The target was a DUF1667 domain-containing protein.

Target sequence: MVDVEEIDLKNVNLEKYDKKVGDSKDFVCVICPNSCRLHVEVGPTGEVDVQGYQCKRGFEYGIQEFLQPIRMLITTMKIENGVLPVIPVRSNKEVPRERIFDAIEVVNQTVAQAPVKMGDILVDNLLDLGIHVIASRDMEAK

Starting minibinder sequence: PTYTYVPIDGQNLAVDEDGNVYPYDPNSGVVFPLTYEEVMRMFRGLPREFDEDTNTVTITDDYGNELTFKKQ

Folding the sequences together gives this model.
């Protein structure tokens, strides 16, 4: 996960993020209802520049999505002894996009045990990322 | 209901005729609807276009796959 507050945008390790001078991408910021249209690019000296933001969070959003995209994991998990055979689950934090397929594999191999309450941790420290998979609803035991 | 199955951004989702989005898990047999906000967060950073004639949003992944769903 990129730490936007600690990264030196004037001297980004471009190879680490599979970027090169002249790379650019546009995004729609989802941090607030303004839906700012962001433009992020690598300048001639390797600096990363963000345009179109109106706030610090939008700036950080653009950097994060450009260097290392993240996504919320939302899926279902098998559950034993529940009133239903599956329960909706989600990650408590965004997961690096390149890890989502592996994260879904972990969930697909996990079986929860009813009863479960919304917010219960069903996978602790997913892929060693410091991220949990939590229940999105209650599930009563049958 | 009739579902269209959409591979997008490394995941498989289902969309019904009303534009509601569902997680797809072929092993479960149960489909829970996602809220508009959940879908938008699921694919943050991807380009999205709003169609005011149909009140729908289309999200496109880096491979050109598209997901179209109803704006709430």
């Amino acid at each position: 996960m990129v730490d936007v507050e600690e990264i030196d945008l004037k001297n980004v390790n471009l190879e680490k993020y599979d970027k090169k001078v002249g790379d650019s991408k546009d995004f729609v910021c989802v941090i607030c209802p303004n839906s700012c249209r962001l433009h992020v690019e690598v300048g001639p000296t390797g600096e990363v520049d963000v345009q179109g933001y109106q706030c610090k969070r939008g700036f950080e959003y653009g950097i994060q999505e450009f260097l290392q995209p993240i996504r919320m994991l939302i899926t279902t998990m098998k559950i034993e002894n529940g009133v239903l055979p599956v329960i909706p689950v989600r990650s408590n934090k965004e997961v690096p996009r390149e890890r989502i397929f592996d994260a879904i594999e972990v969930v697909n191999q996990t079986v929860a045990q009813a009863p479960v309450k919304m917010g219960d941790i069903l996978v602790d420290n997913l892929l060693d990322l410091g991220i949990h998979v939590i229940a999105s609803r209650d599930m009563e035991a049958k | 209901p009739t579902y269209t199955y959409v591979p997008i951004d490394g995941q498989n989702l289902a969309v019904d005729e009303d534009g509601n989005v569902y997680p797809y898990d072929p092993n479960s047999g149960v489909v829970f609807p996602l809220t508009y906000e959940e879908v938008m967060r699921m694919f943050r950073g991807l380009p999205r276009e709003f169609d005011e004639d149909t009140n729908t949003v289309t999200i496109t992944d880096d491979y050109g796959n598209e997901l179209t769903f109803k704006k709430q």

All structures and effects on binding described here were computed with a predictive model, and none was measured.

The first candidate, K71R, left predicted affinity essentially unchanged, and the starting design remained the current lead. Neither lysine nor arginine at this binder loop position made a steady contact with the target. Elsewhere, binder P23 gained packing against target T76, while binder L34 lost its contact with target I74.

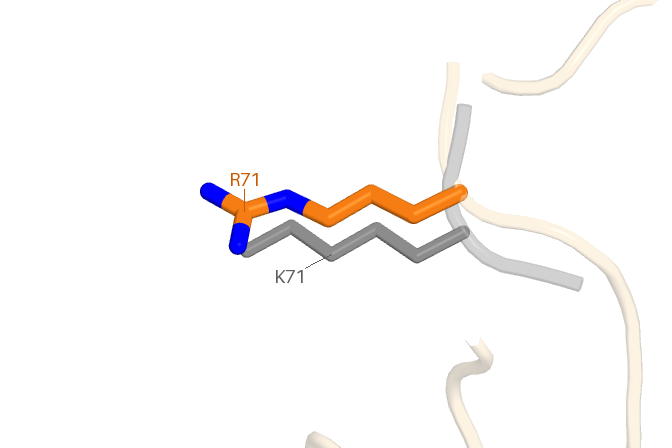
K71R, with the old side chain in gray and the new in orange; target residues, blue in the close-ups, are here too distant to be drawn. Each close-up shows one of several predicted models, with close polar atoms joined by dashes; the description keeps to bonds found in a majority of the models.

M40E, in the binder's first helix, gave a better predicted binder and became the current lead. The methionine had no stable partner on the target, whereas the glutamate lay against target V30, presumably through its aliphatic portion, since valine offers nothing to a charge. Binder D25 also reached target V86, and binder F32 added target T76 and I87, so part of the benefit may have come from a better overall fit.

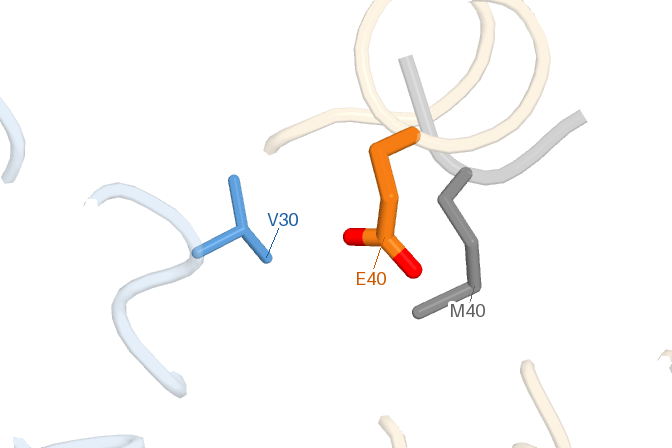
M40E, shown with target V30.

Predicted affinity fell with R44W. In the current lead, this binder loop arginine rested against target Y61, E65 and I70 and formed a salt bridge with E65. Tryptophan kept the backbone hydrogen bond to target R71 and reached target V30 and I31, but gave up I70 and the salt bridge, while binder E40 and R48 lost their packing. The new hydrophobic contacts apparently did not compensate.

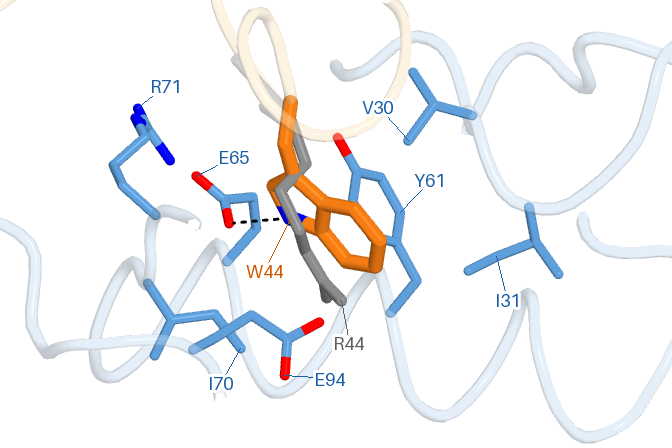
R44W among target V30, I31, Y61, E65, I70 and R71.

The F32L candidate was far less likely to bind, by the model. From the binder's fourth strand, the phenylalanine had covered a largely nonpolar patch formed by target T76, L84, V86, I87, P88 and R137. With leucine, the binder could not be placed reliably, which suggested that a smaller, branched side chain could not replace the broad aromatic ring.

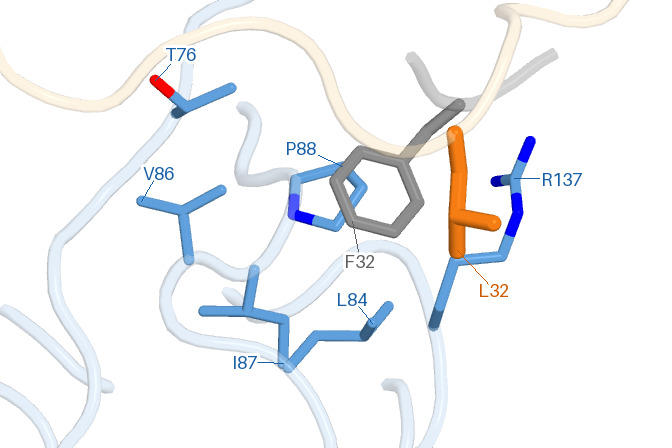
F32L with target T76, L84, V86, I87, P88 and R137.

R44E lowered predicted affinity sharply. It put a negative charge where the binder's arginine had paired with target E65, and no well-defined complex emerged. Repulsion from E65 would plausibly explain why glutamate was more damaging than neutral tryptophan.

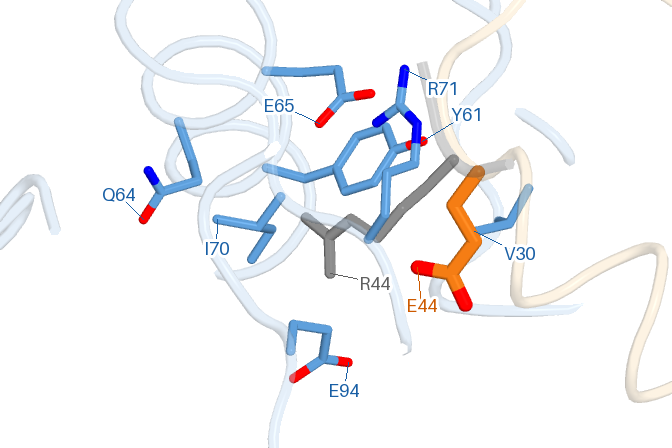
R44E near target Y61, Q64, E65, I70, R71 and E94.

K71I produced a poorer predicted binder. Like the lysine, the isoleucine had no persistent contact with the target, so local interactions did not explain the result. The losses lay elsewhere: binder V30 left target P85 and V86, and binder E40 left target V30, although binder D62 regained a salt bridge with target K25.

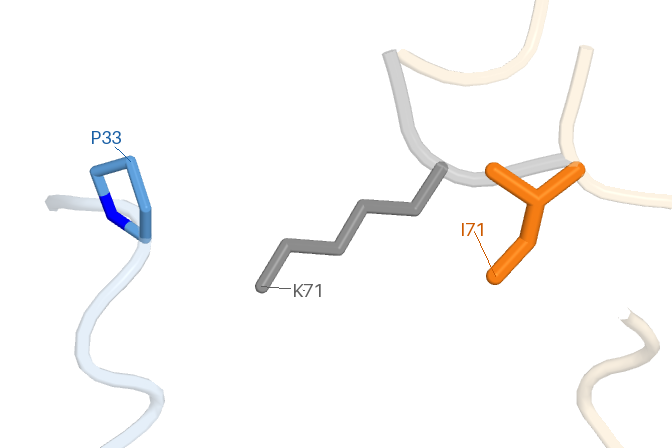
K71I, shown with target P33.

With E38G, predicted affinity was much lower. This glutamate in the binder's first helix had lain against target I74 and formed a salt bridge with target R90, and without it the model found no convincing binding mode. Glycine removes the side chain and also tends to destabilize helices, and either effect could have been responsible.

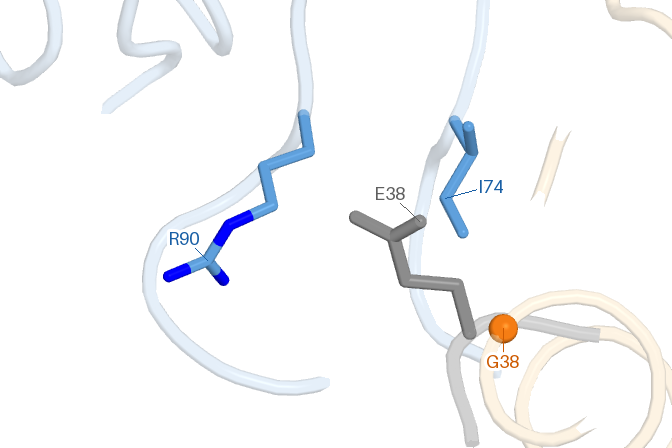
E38G beside target I74 and R90.

M42W, one turn along the same helix, made a far poorer predicted binder. The methionine had contacted target I74, whereas the tryptophan candidate had no dependable position on the target. A bulky, rigid indole may not have fitted a space that suited a flexible chain.

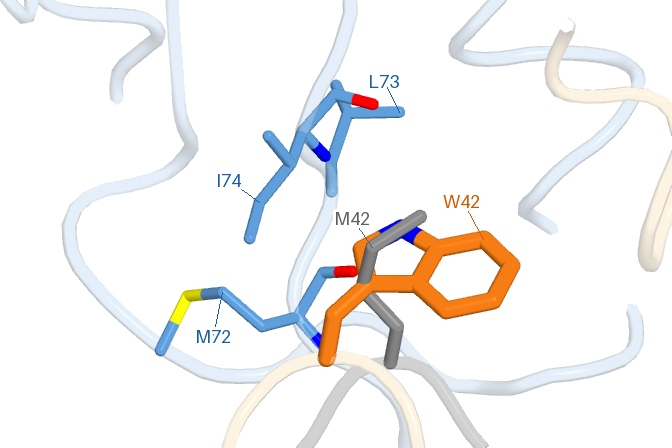
M42W beside target M72, L73 and I74.

The model judged E49G much less likely to bind. The glutamate, in the binder's fifth strand, had no steady target contact, so its interactions did not account for the loss of a well-defined complex. Glycine may have loosened the strand carrying the neighboring binder R48.

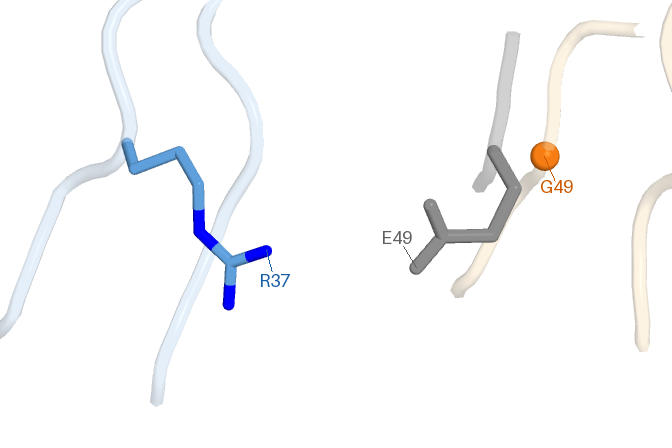
E49G, shown with target R37.

F32M caused a large drop in predicted affinity. The ring's extensive packing around target L84 to P88 gave way to an uncertain placement of the binder. Since flexible methionine fared much as leucine had, hydrophobicity alone seemed insufficient here, and the size and flatness of phenylalanine probably mattered.

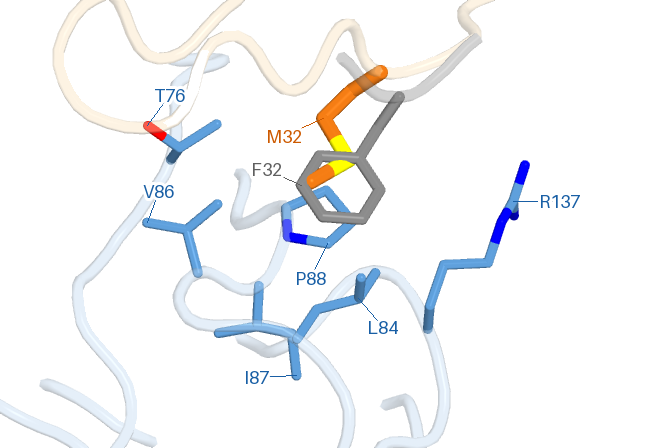
F32M with target T76, L84, V86, I87, P88 and R137.

Q11M, in the binder's second strand, had lower predicted affinity than the current lead. The glutamine had touched target I104, whereas the methionine lay against target L73 and I74. Binder L46 gained a contact with target R71, but binder E40 again lost target V30, hinting that the new packing came at a cost elsewhere.

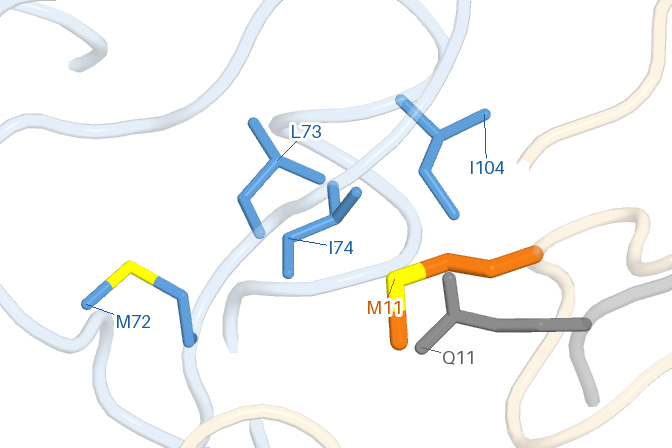
Q11M among target M72, L73, I74 and I104.

R48Q yielded a much poorer predicted binder. The arginine had extended from the binder's fifth strand onto target V28, and with glutamine the complex could not be modelled with confidence. Because the original contact involved no salt bridge, the long aliphatic stem of arginine may have been what was needed, though a role for its charge could not be excluded.

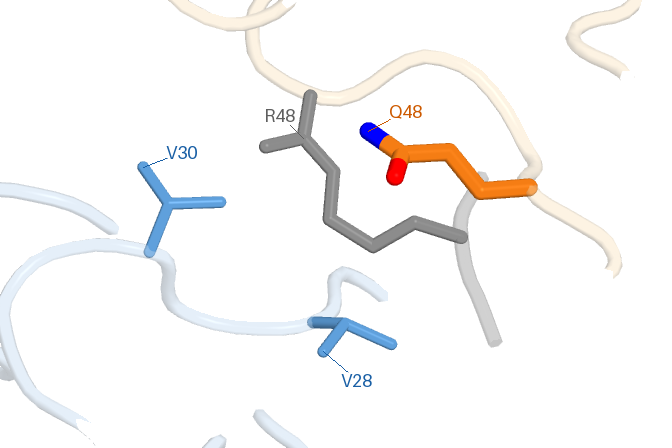
R48Q beside target V28 and V30.

K71R, now made on the design carrying M40E, raised predicted affinity and was retained in the current lead. Where the lysine had made no steady contact, the arginine just grazed target P33 and S35. Its longer reach may have helped, but such marginal contact only weakly explained the gain. The same substitution had been neutral in the starting design, so its value appeared to depend on M40E.

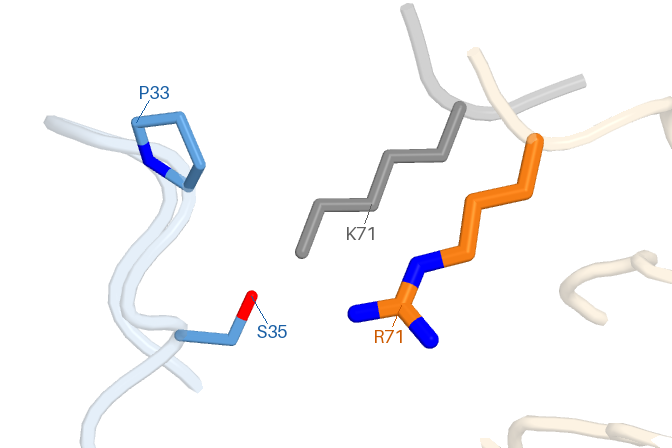
K71R, shown with target P33 and S35.

P23L, in the binder's third strand, gave a far better predicted binder, which became the current lead. The proline had contacted target T75 and T76, and leucine kept both while extending to target I74 and P88. Binder D25 gained packing and a hydrogen bond with target T76, and binder Q11 exchanged its contact with target I104 for a hydrogen bond to the backbone of target I74. Leucine probably covered this nonpolar surface more fully, and removing proline may also have allowed a more regular strand.

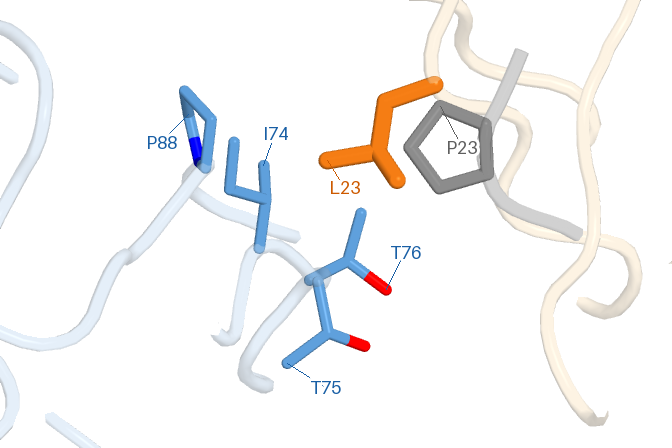
P23L with target I74, T75, T76 and P88.

Q11R made no appreciable difference to predicted affinity and was not kept. The binder's glutamine had been hydrogen-bonded to the backbone of target I74, and the arginine bonded to that of target M72 instead, in what appeared to be an even exchange.

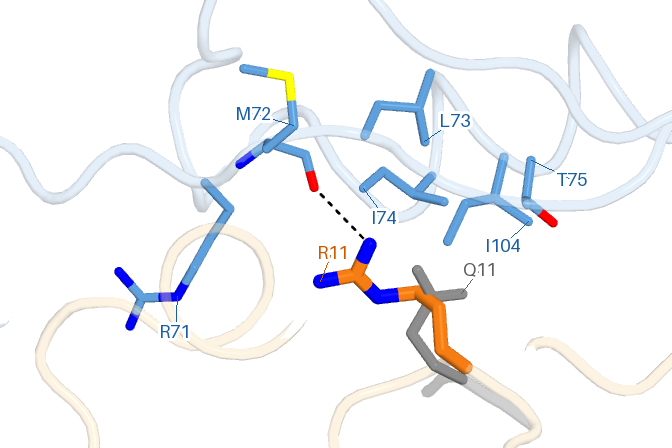
Q11R among target R71, M72, L73, I74, T75 and I104.

When Q11M was made on the current lead, predicted affinity stayed about the same, and glutamine was retained. Methionine replaced the hydrogen bond to target I74 with packing against target T75 and I104. Unlike the earlier Q11M candidate, this one preserved the contact between binder E40 and target V30, which may be why it was tolerated.

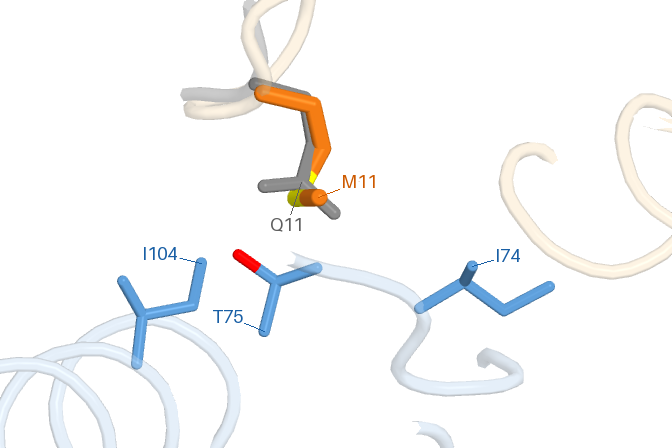
Q11M beside target I74, T75 and I104.

The E40D candidate was, by the model, about as likely to bind as the current lead, and did not replace it. Aspartate lay against target V30 just as glutamate had, suggesting that the exact length of the acidic side chain mattered little at this position of the binder's helix.

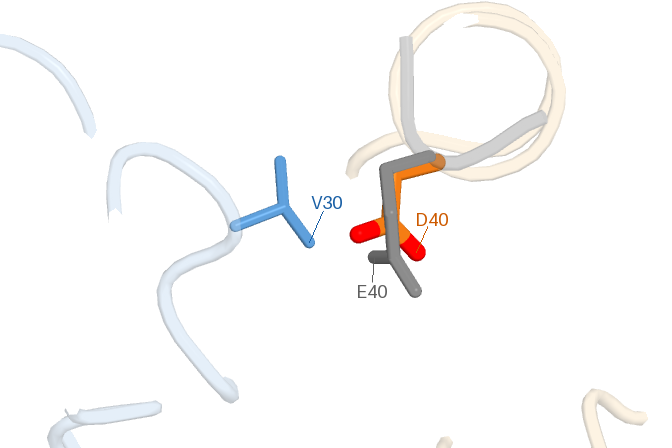
E40D, shown with target V30.

The best design overall was therefore P23L/M40E/K71R, a far better predicted binder than the starting design, with a confidently modelled interface.

Final sequence: PTYTYVPIDGQNLAVDEDGNVYLYDPNSGVVFPLTYEEVERMFRGLPREFDEDTNTVTITDDYGNELTFKRQ

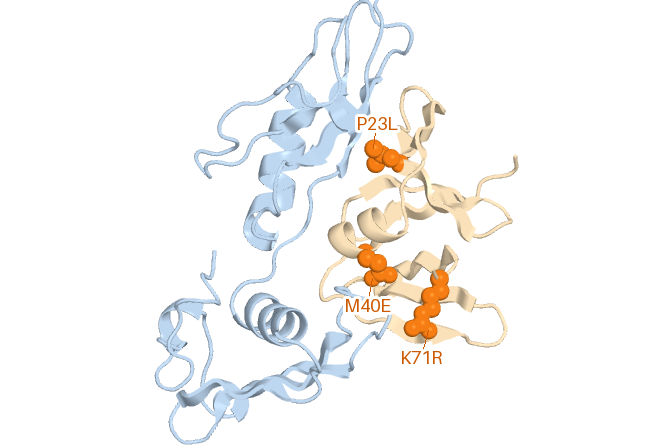
The final complex, with the target in pale blue, the binder in pale orange and the side chains of P23L/M40E/K71R as orange spheres.

Taken together, the predictions favored a binder that covered the target's largely nonpolar surface at I74 to T76 and L84 to P88. This called for phenylalanine at binder position 32, leucine rather than proline at 23, and methionine rather than tryptophan at 42, supported by binder D25, V30 and E38. Beyond that surface, the model preferred arginine at binder position 44, paired with target E65, and at 48, lying across target V28 and V30. Either acidic residue served at binder position 40. Once M40E was present, arginine was favored at binder position 71, and in the final design it formed a hydrogen bond with target S35. Binder D9 and D62 formed salt bridges with target R97 but were never varied, while binder position 11 ultimately accepted glutamine, arginine or methionine.

The changes to avoid in the binder, according to the predictions, were replacing the ring at 32 with an aliphatic chain, removing or reversing the charge at 44, exchanging the arginine at 48 for glutamine, adding bulk at 42, placing isoleucine at 71, and introducing glycine into the helix at 38 or the strand at 49.